The binder covered a largely nonpolar patch on a blue (type 1) copper domain protein from Alcanivorax, where a helix and the loop after it present leucine, methionine and phenylalanine side chains within a charged rim.

Target sequence: MAAGSALRQAGTLEPLTLQYDGQWQPQTITLPEQAARRLTLVNHSNDWHLMALGSETSLRDQALMHRLMPDLRKDFPNTRLLEAGGQATLDWRFDEPGHFAMRCMRPDHQDREAPLLITVKGPAGARR

Starting binder, an 88-residue minibinder with three helices: SELRAVLRYLRRLGEEEKEKAKKDPEAYPEDMQEGMDAFIDSIKAVEEALDEGASEEDVERAIEELKEDFRNFLRQIDAVEEERRRRQ

Backbone model:
Amino acid sequence: MAAGSALRQAGTLEPLTLQYDGQWQPQTITLPEQAARRLTLVNHSNDWHLMALGSETSLRDQALMHRLMPDLRKDFPNTRLLEAGGQATLDWRFDEPGHFAMRCMRPDHQDREAPLLITVKGPAGARR
Amino acid sequence: SELRAVLRYLRRLGEEEKEKAKKDPEAYPEDMQEGMDAFIDSIKAVEEALDEGASEEDVERAIEELKEDFRNFLRQIDAVEEERRRRQ
Repeated sequence: MAAGSALRQAGTLEPLTLQYDGQWQPQTITLPEQAARRLTLVNHSNDWHLMALGSETSLRDQALMHRLMPDLRKDFPNTRLLEAGGQATLDWRFDEPGHFAMRCMRPDHQDREAPLLITVKGPAGARR
Repeated sequence: SELRAVLRYLRRLGEEEKEKAKKDPEAYPEDMQEGMDAFIDSIKAVEEALDEGASEEDVERAIEELKEDFRNFLRQIDAVEEERRRRQ
């Protein structure tokens, strides 16, 4: 997937709790390449969300996919359903440097809600 | 069209996975190669139905077949990532 790979871990991953109440707390995170994390997504809002992790381009494409083929929403490994007041976990390895986001895939949320912004850093001398 | 934009996205996913299979063929047994080919063929089948002006029913049937092949594709990717992790 665009932001990395889903992990099916039985073991321990470094935890990272991300809280949503209409905006993400924190709103931005920075990770090294190949970081593996147990992302705990906590929905404090009064609405459900279909939260997906990817690049802005991949998330735009996935959102369109969900509009046209809504019965596939449970099959995306980068995506979690967050009930109102609920939480979910997403075990993920960020395979490559880049700029990624977490956004709700619901059609009416994509223009209104600020994403979680994720920077995955490359090697120190990669760019000048 | 929006459907064609989705088909381009899905084709990109399939082709990227086939390139990974060329680099690590041991992670992709023959049945997974067949599943990736079936997924790409299903994408082409929907594109062909649209290009030929097929009935709405025929397009819908092709889309349902694509959905099934895509689900299989995603399950196979999950298995490949698990196998790679075990080797490390």

Every structure and outcome described here was predicted by computation, and none was measured.

At the start, V6 and L10 on binder helix 1 and F70 on helix 3 gathered around target M65. Salt bridges lay around them, including binder E2 with target R67, binder R71 with target D71 and D75, and binder D78 with target R8. Each design was made from, and compared with, the best one so far, called the baseline.

## Design 1: V6I

V6I scored below the starting binder and was dropped. The valine, on helix 1, had rested against target L64 and M65, whereas the isoleucine version could not be placed reliably. Isoleucine adds just one carbon, which suggests a snug site.

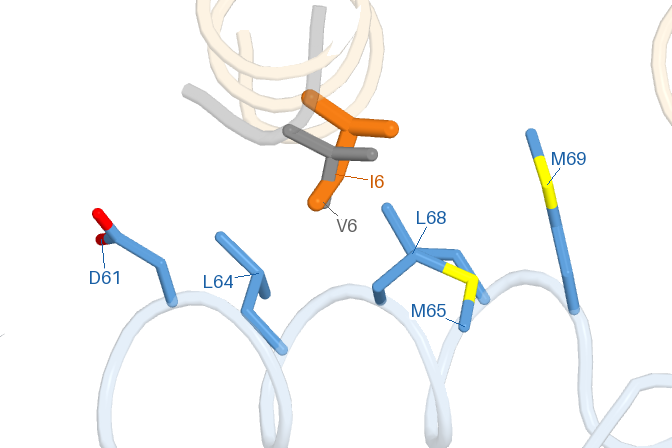
V6I near target L64, M65 and L68, with the old side chain in gray, the new one in orange and target residues in blue. These views use one predicted model apiece and draw its polar contacts as dashes; a bond that most other predictions lack is treated as absent in the text.

## Design 2: V80A

V80A scored above the starting binder and became the baseline. Neither side chain at this helix 3 position made lasting contact with the target, and elsewhere binder R85 stopped packing against target Q9. The contacts do not explain the gain, though alanine generally suits a helix better than valine does.

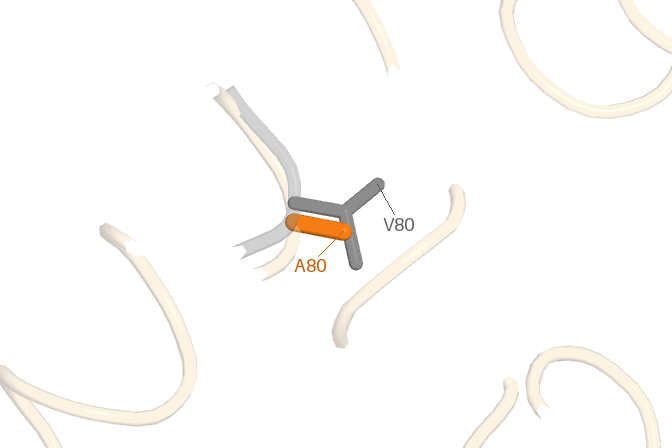
V80A, with no target residue near enough to be drawn.

## Design 3: E2D/L3I/D78E

With E2D/L3I/D78E, the binder scored far below the baseline. On helix 1, D2 kept the contact with target L64 and the salt bridge to target R67, while I3 settled against target L68, which the leucine had only grazed. On helix 3, E78 still paired with target R8 but no longer packed against it. These modest differences do not account for so large a fall.

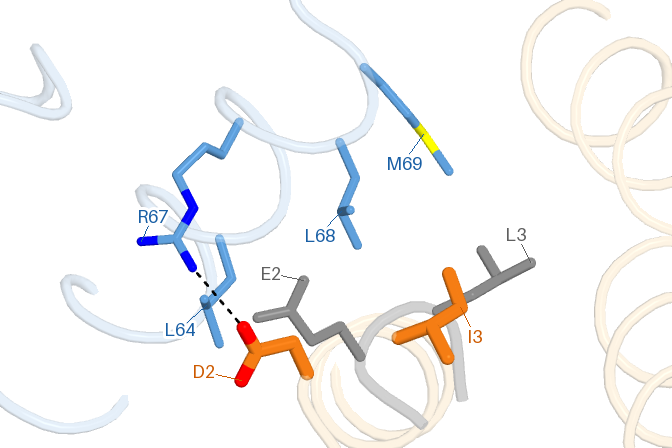
E2D and L3I beside target L64, R67, L68 and M69.

## Design 4: V6I

V6I, now in the presence of A80, scored far below the baseline. Binder V6 had touched target L64, M65 and L68, and isoleucine again left the binding mode uncertain. The repeat supports the inference that this site has little spare room.

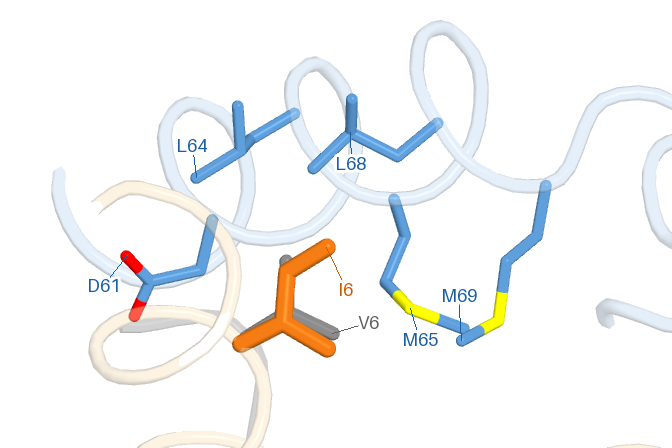
V6I with target D61, L64, M65, L68 and M69.

## Design 5: V6F/L10I/D78L

The combination V6F/L10I/D78L scored far below the baseline. It altered two helix 1 residues resting on target M65 and removed the helix 3 charge that paired with target R8. No dependable complex emerged. The bulky ring at binder position 6 is a reasonable suspect, but its effect was not isolated.

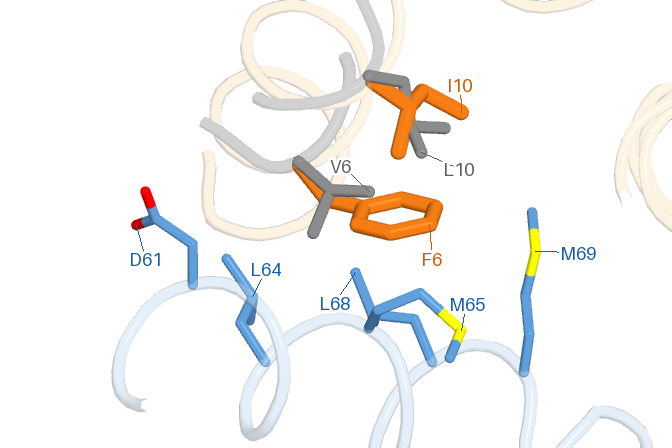
V6F and L10I near target L64, M65, L68 and M69.

## Design 6: K20F/I40F/R71W

K20F/I40F/R71W scored above the baseline, and all three changes were carried forward. On helix 3, R71 had formed salt bridges with target D71 and D75. Tryptophan gave these up and lay against target M69 and L72. On helix 1, F20 reached target R8, where the lysine had found no regular partner, while F40 on helix 2 stayed out of the interface.

The binder also shifted. Its Y9 met target Q62, its R12 met target M1 and its E17 paired with target R8. Binder E2 lost its bridge to target R67, binder L10 left target M65, and binder E64 escaped the like charge of target D71. Aromatic rings can cover both nonpolar side chains and the flat end of an arginine, which may have outweighed the losses, but no single change can take the credit.

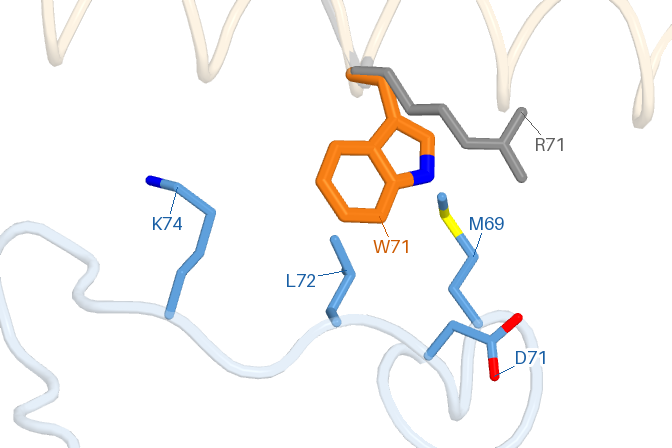
R71W with target M69, D71, L72 and K74, the old binder overlaid on the new pose.

## Design 7: I63L/L74F/D78L

Changing helix 3 by I63L/L74F/D78L gave a design that scored far below the baseline. Binder I63 had rested on target L68, but leucine only brushed target M69. Binder L74 had sat among target L72, K74 and F76, whereas phenylalanine met target P77 instead. Binder D78 had by now paired with target K74, a bridge leucine could not make. The binder moved and its F70 left target M65, so disrupted central packing probably outweighed the salt bridges regained elsewhere.

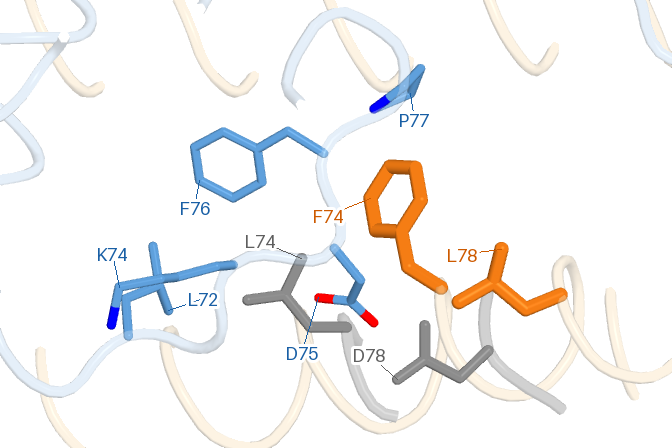
L74F and D78L beside target L72, K74, D75, F76 and P77.

## Design 8: L13E/E16V/F20A

L13E/E16V/F20A, all on helix 1, scored far below the baseline. The original residues had touched target P77, M1 and R8, respectively, and the new binder had no trustworthy placement. A charge facing proline and the loss of the ring beside arginine could each have contributed.

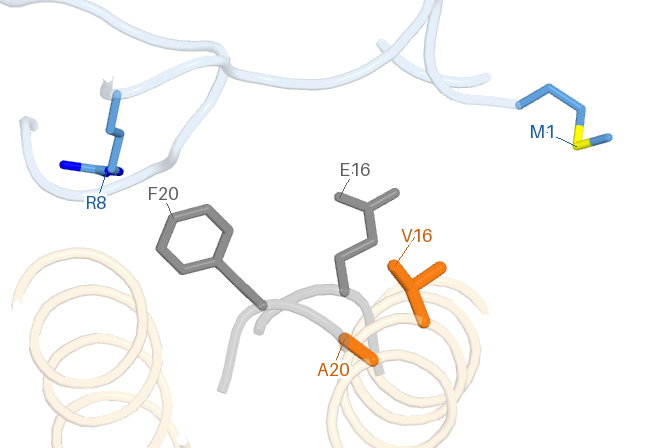
E16V and F20A with target M1 and R8.

## Design 9: E2G/L13F/F70V

The binder carrying E2G/L13F/F70V scored far below the baseline. On helix 3, F70 had spanned target M65, M69 and L72, of which valine reached only L72. On helix 1, G2 all but lost target L64, although F13 added target F76 to the existing P77 contact. The bridge from binder D78 to target K74 also disappeared. New contacts along helix 1 apparently could not compensate for thinner coverage of the nonpolar center.

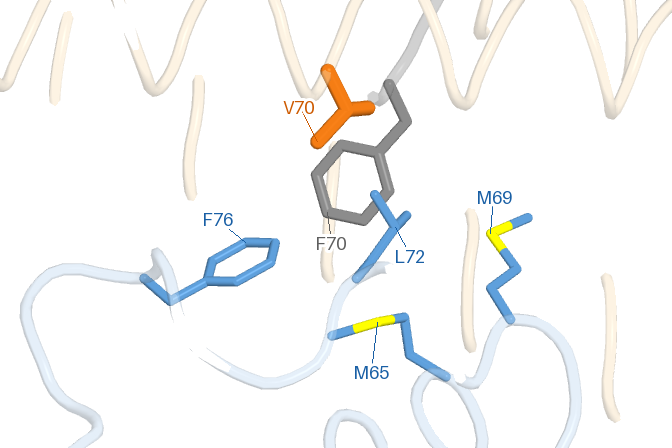
F70V among target M65, M69, L72 and F76.

## Design 10: R12F/L74I/R84W

R12F/L74I/R84W scored far below the baseline. Binder position 12 traded target M1 for A2, and binder W84 lay against target R8 and Q9, removing a close approach of positive charges. At binder position 74, isoleucine kept target F76 but lost L72 and K74. That loss is a plausible cause, since isoleucine branches nearer the backbone than leucine and fills space differently, though the other changes may share the blame.

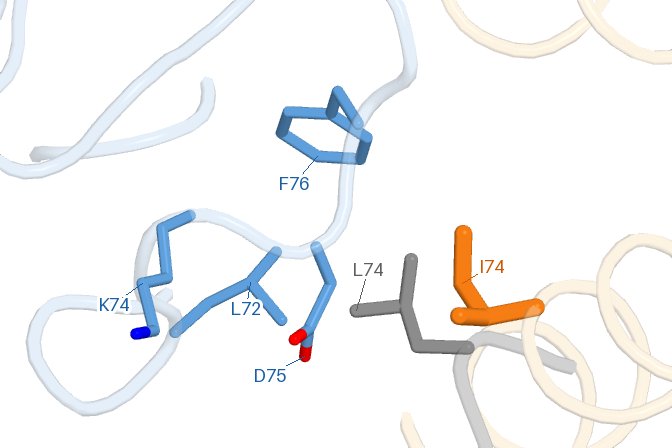
L74I near target L72, K74, D75 and F76.

## Design 11: V6M/F20D/R84D

After V6M/F20D/R84D, the design scored far below the baseline. Binder M6 touched target M65 and L68 in place of L64 and M65. Binder F20 and R84 had both leaned on target R8, but D20 hardly reached it and D84 had no persistent partner. Although the aspartates complemented the arginine's charge, neither formed a salt bridge, perhaps because they were too short.

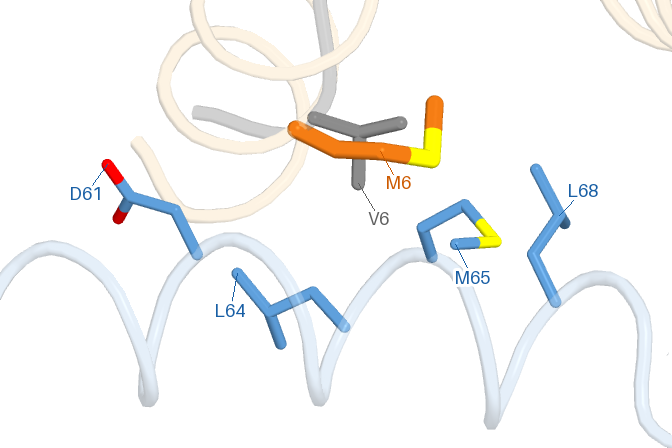
V6M beside target D61, L64, M65 and L68.

## Design 12: Y9T/K67M/W71F

Y9T/K67M/W71F scored far below the baseline. Binder Y9 had covered target D61, Q62 and M65, while binder K67 and W71 together had covered target L68, M69 and L72. The new complex was too uncertain to interpret. Shrinking an aromatic residue on each contacting helix may have removed too much packing surface.

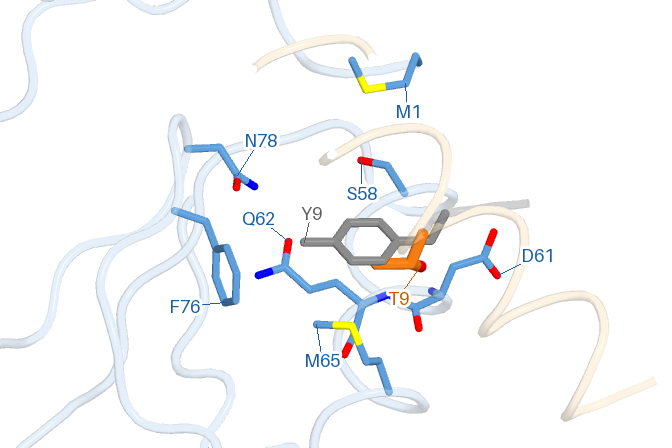
Y9T with nearby target residues, including D61, Q62, M65 and F76.

## Design 13: V6M/Y9K/W71M

The set V6M/Y9K/W71M scored far below the baseline. Flexible chains replaced the compact valine facing target L64 and M65 and the rings facing target D61 and L72, and no reliable binding mode was found. The target may prefer more rigid shapes here, but there were no new contacts to check that against.

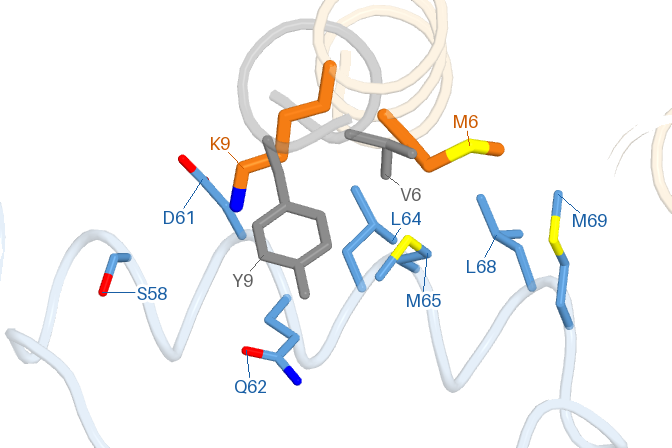
V6M and Y9K near target D61, Q62, L64 and M65.

## Design 14: Y9K/F20K/W71R

Y9K/F20K/W71R, which restored two starting residues, scored far below the baseline. Binder K9 formed a salt bridge with target D61 but gave up the tyrosine's contacts with target Q62 and M65. Binder K20 lost target R8, and binder R71 returned to target D71 and D75. The binder shifted, gaining bridges to target R67 and D71 while losing the one to R8. Charge pairing seemed a poor substitute for aromatic packing, possibly because exposed charges are already well satisfied by water.

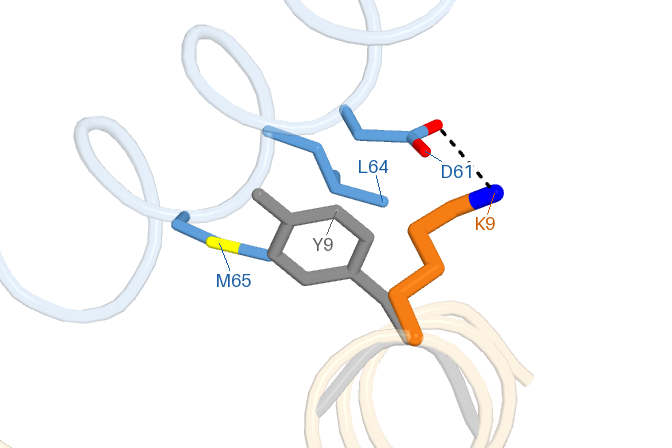
Y9K with target D61, L64 and M65, the old binder overlaid on the new pose.

## Design 15: A5I/M32A/I63V

With A5I/M32A/I63V, the design scored above the baseline and replaced it. On helix 1, A5 had scarcely reached target D61 and L64, and the larger isoleucine packed against both. On helix 3, V63 retained target L68, while position 32 on helix 2 remained outside the interface. Binder W71 gained target K74 and binder I77 gained target P77, although binder R12 left target M1. Filling the space at position 5 is an attractive explanation, but it was never tested alone.

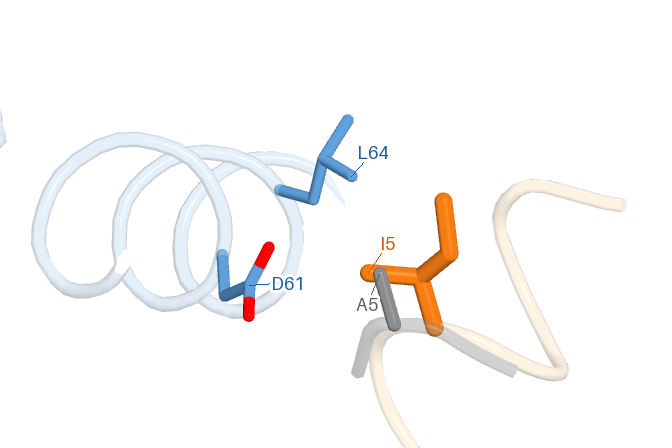
A5I beside target D61 and L64.

## Design 16: L7A/A27L/K44R

L7A/A27L/K44R scored far below the new baseline. L27, in a binder loop, gained a contact with target R8, while position 7 on helix 1 and position 44 on helix 2 had no regular target partner before or after. Elsewhere, binder V63 and K67 both lost target L68, including the lysine's hydrogen bond to its backbone. The effect may have been indirect, for example through looser packing between the binder's helices once L7 was shortened.

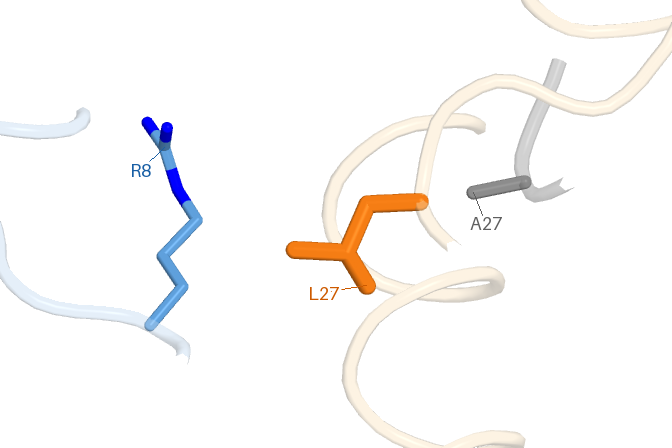
A27L next to target R8.

## Design 17: I5V/F20K/W71R

The design with I5V/F20K/W71R scored below the baseline and was not kept. Binder V5 held target L64 but lost D61, binder K20 left target R8 and only skimmed M1, and binder R71 paired again with target D71 and D75. As the binder shifted, its E17 lost the bridge to target R8 and its V63 left target L68. Together with design 14, this suggests that binder F20, W71 or both helped maintain the favored placement.

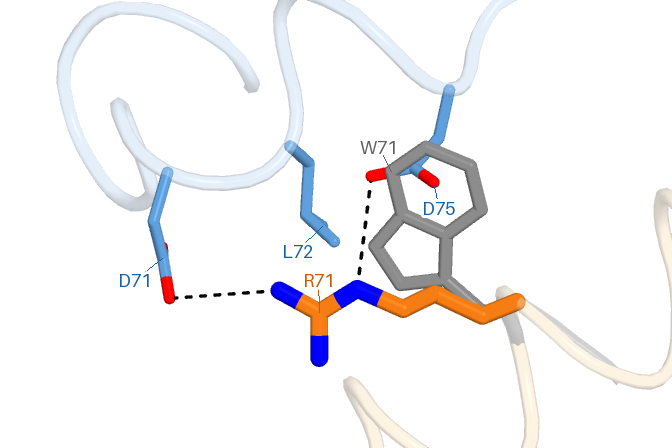
W71R with target D71, L72 and D75, the old binder overlaid on the new pose.

## What the target wants from a binder

Design 15 was the best overall. It carried A5I/K20F/M32A/I40F/I63V/R71W/V80A, scored far above the start and had a confidently predicted interface.

Final sequence: SELRIVLRYLRRLGEEEKEFAKKDPEAYPEDAQEGMDAFFDSIKAVEEALDEGASEEDVERAVEELKEDFWNFLRQIDAAEEERRRRQ

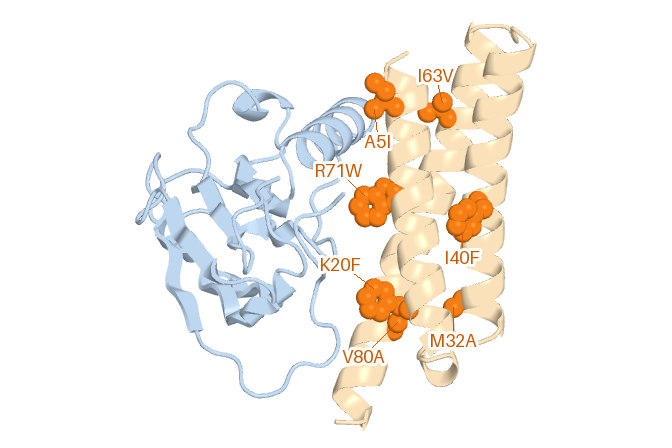
The whole final complex, with the target in pale blue, the binder in pale orange and side chains that differ from the start as orange spheres.

The predictions favor close nonpolar and aromatic packing from two binder helices. On helix 1, that means isoleucine at position 5 against target D61 and L64, a compact valine at 6 against target L64 and M65, and tyrosine at 9 across target D61, Q62 and M65. Farther along, binder F20 and E17 meet target R8 with a ring and an opposite charge.

On helix 3, they favor phenylalanine at 70 over target M65, M69, L72 and F76, with tryptophan at 71 and leucine at 74 against target L72 and K74. An aliphatic residue at binder position 63 and lysine at 67 hold target L68, and aspartate at binder position 78 pairs with target K74.

The predictions argue against enlarging binder V6, shrinking the interface aromatics, reshaping binder L74, removing the charge of binder D78 or trading packing for salt bridges at the rim. Only V6I and V80A were tested alone, so the other preferences are inferences from grouped changes and their modelled contacts.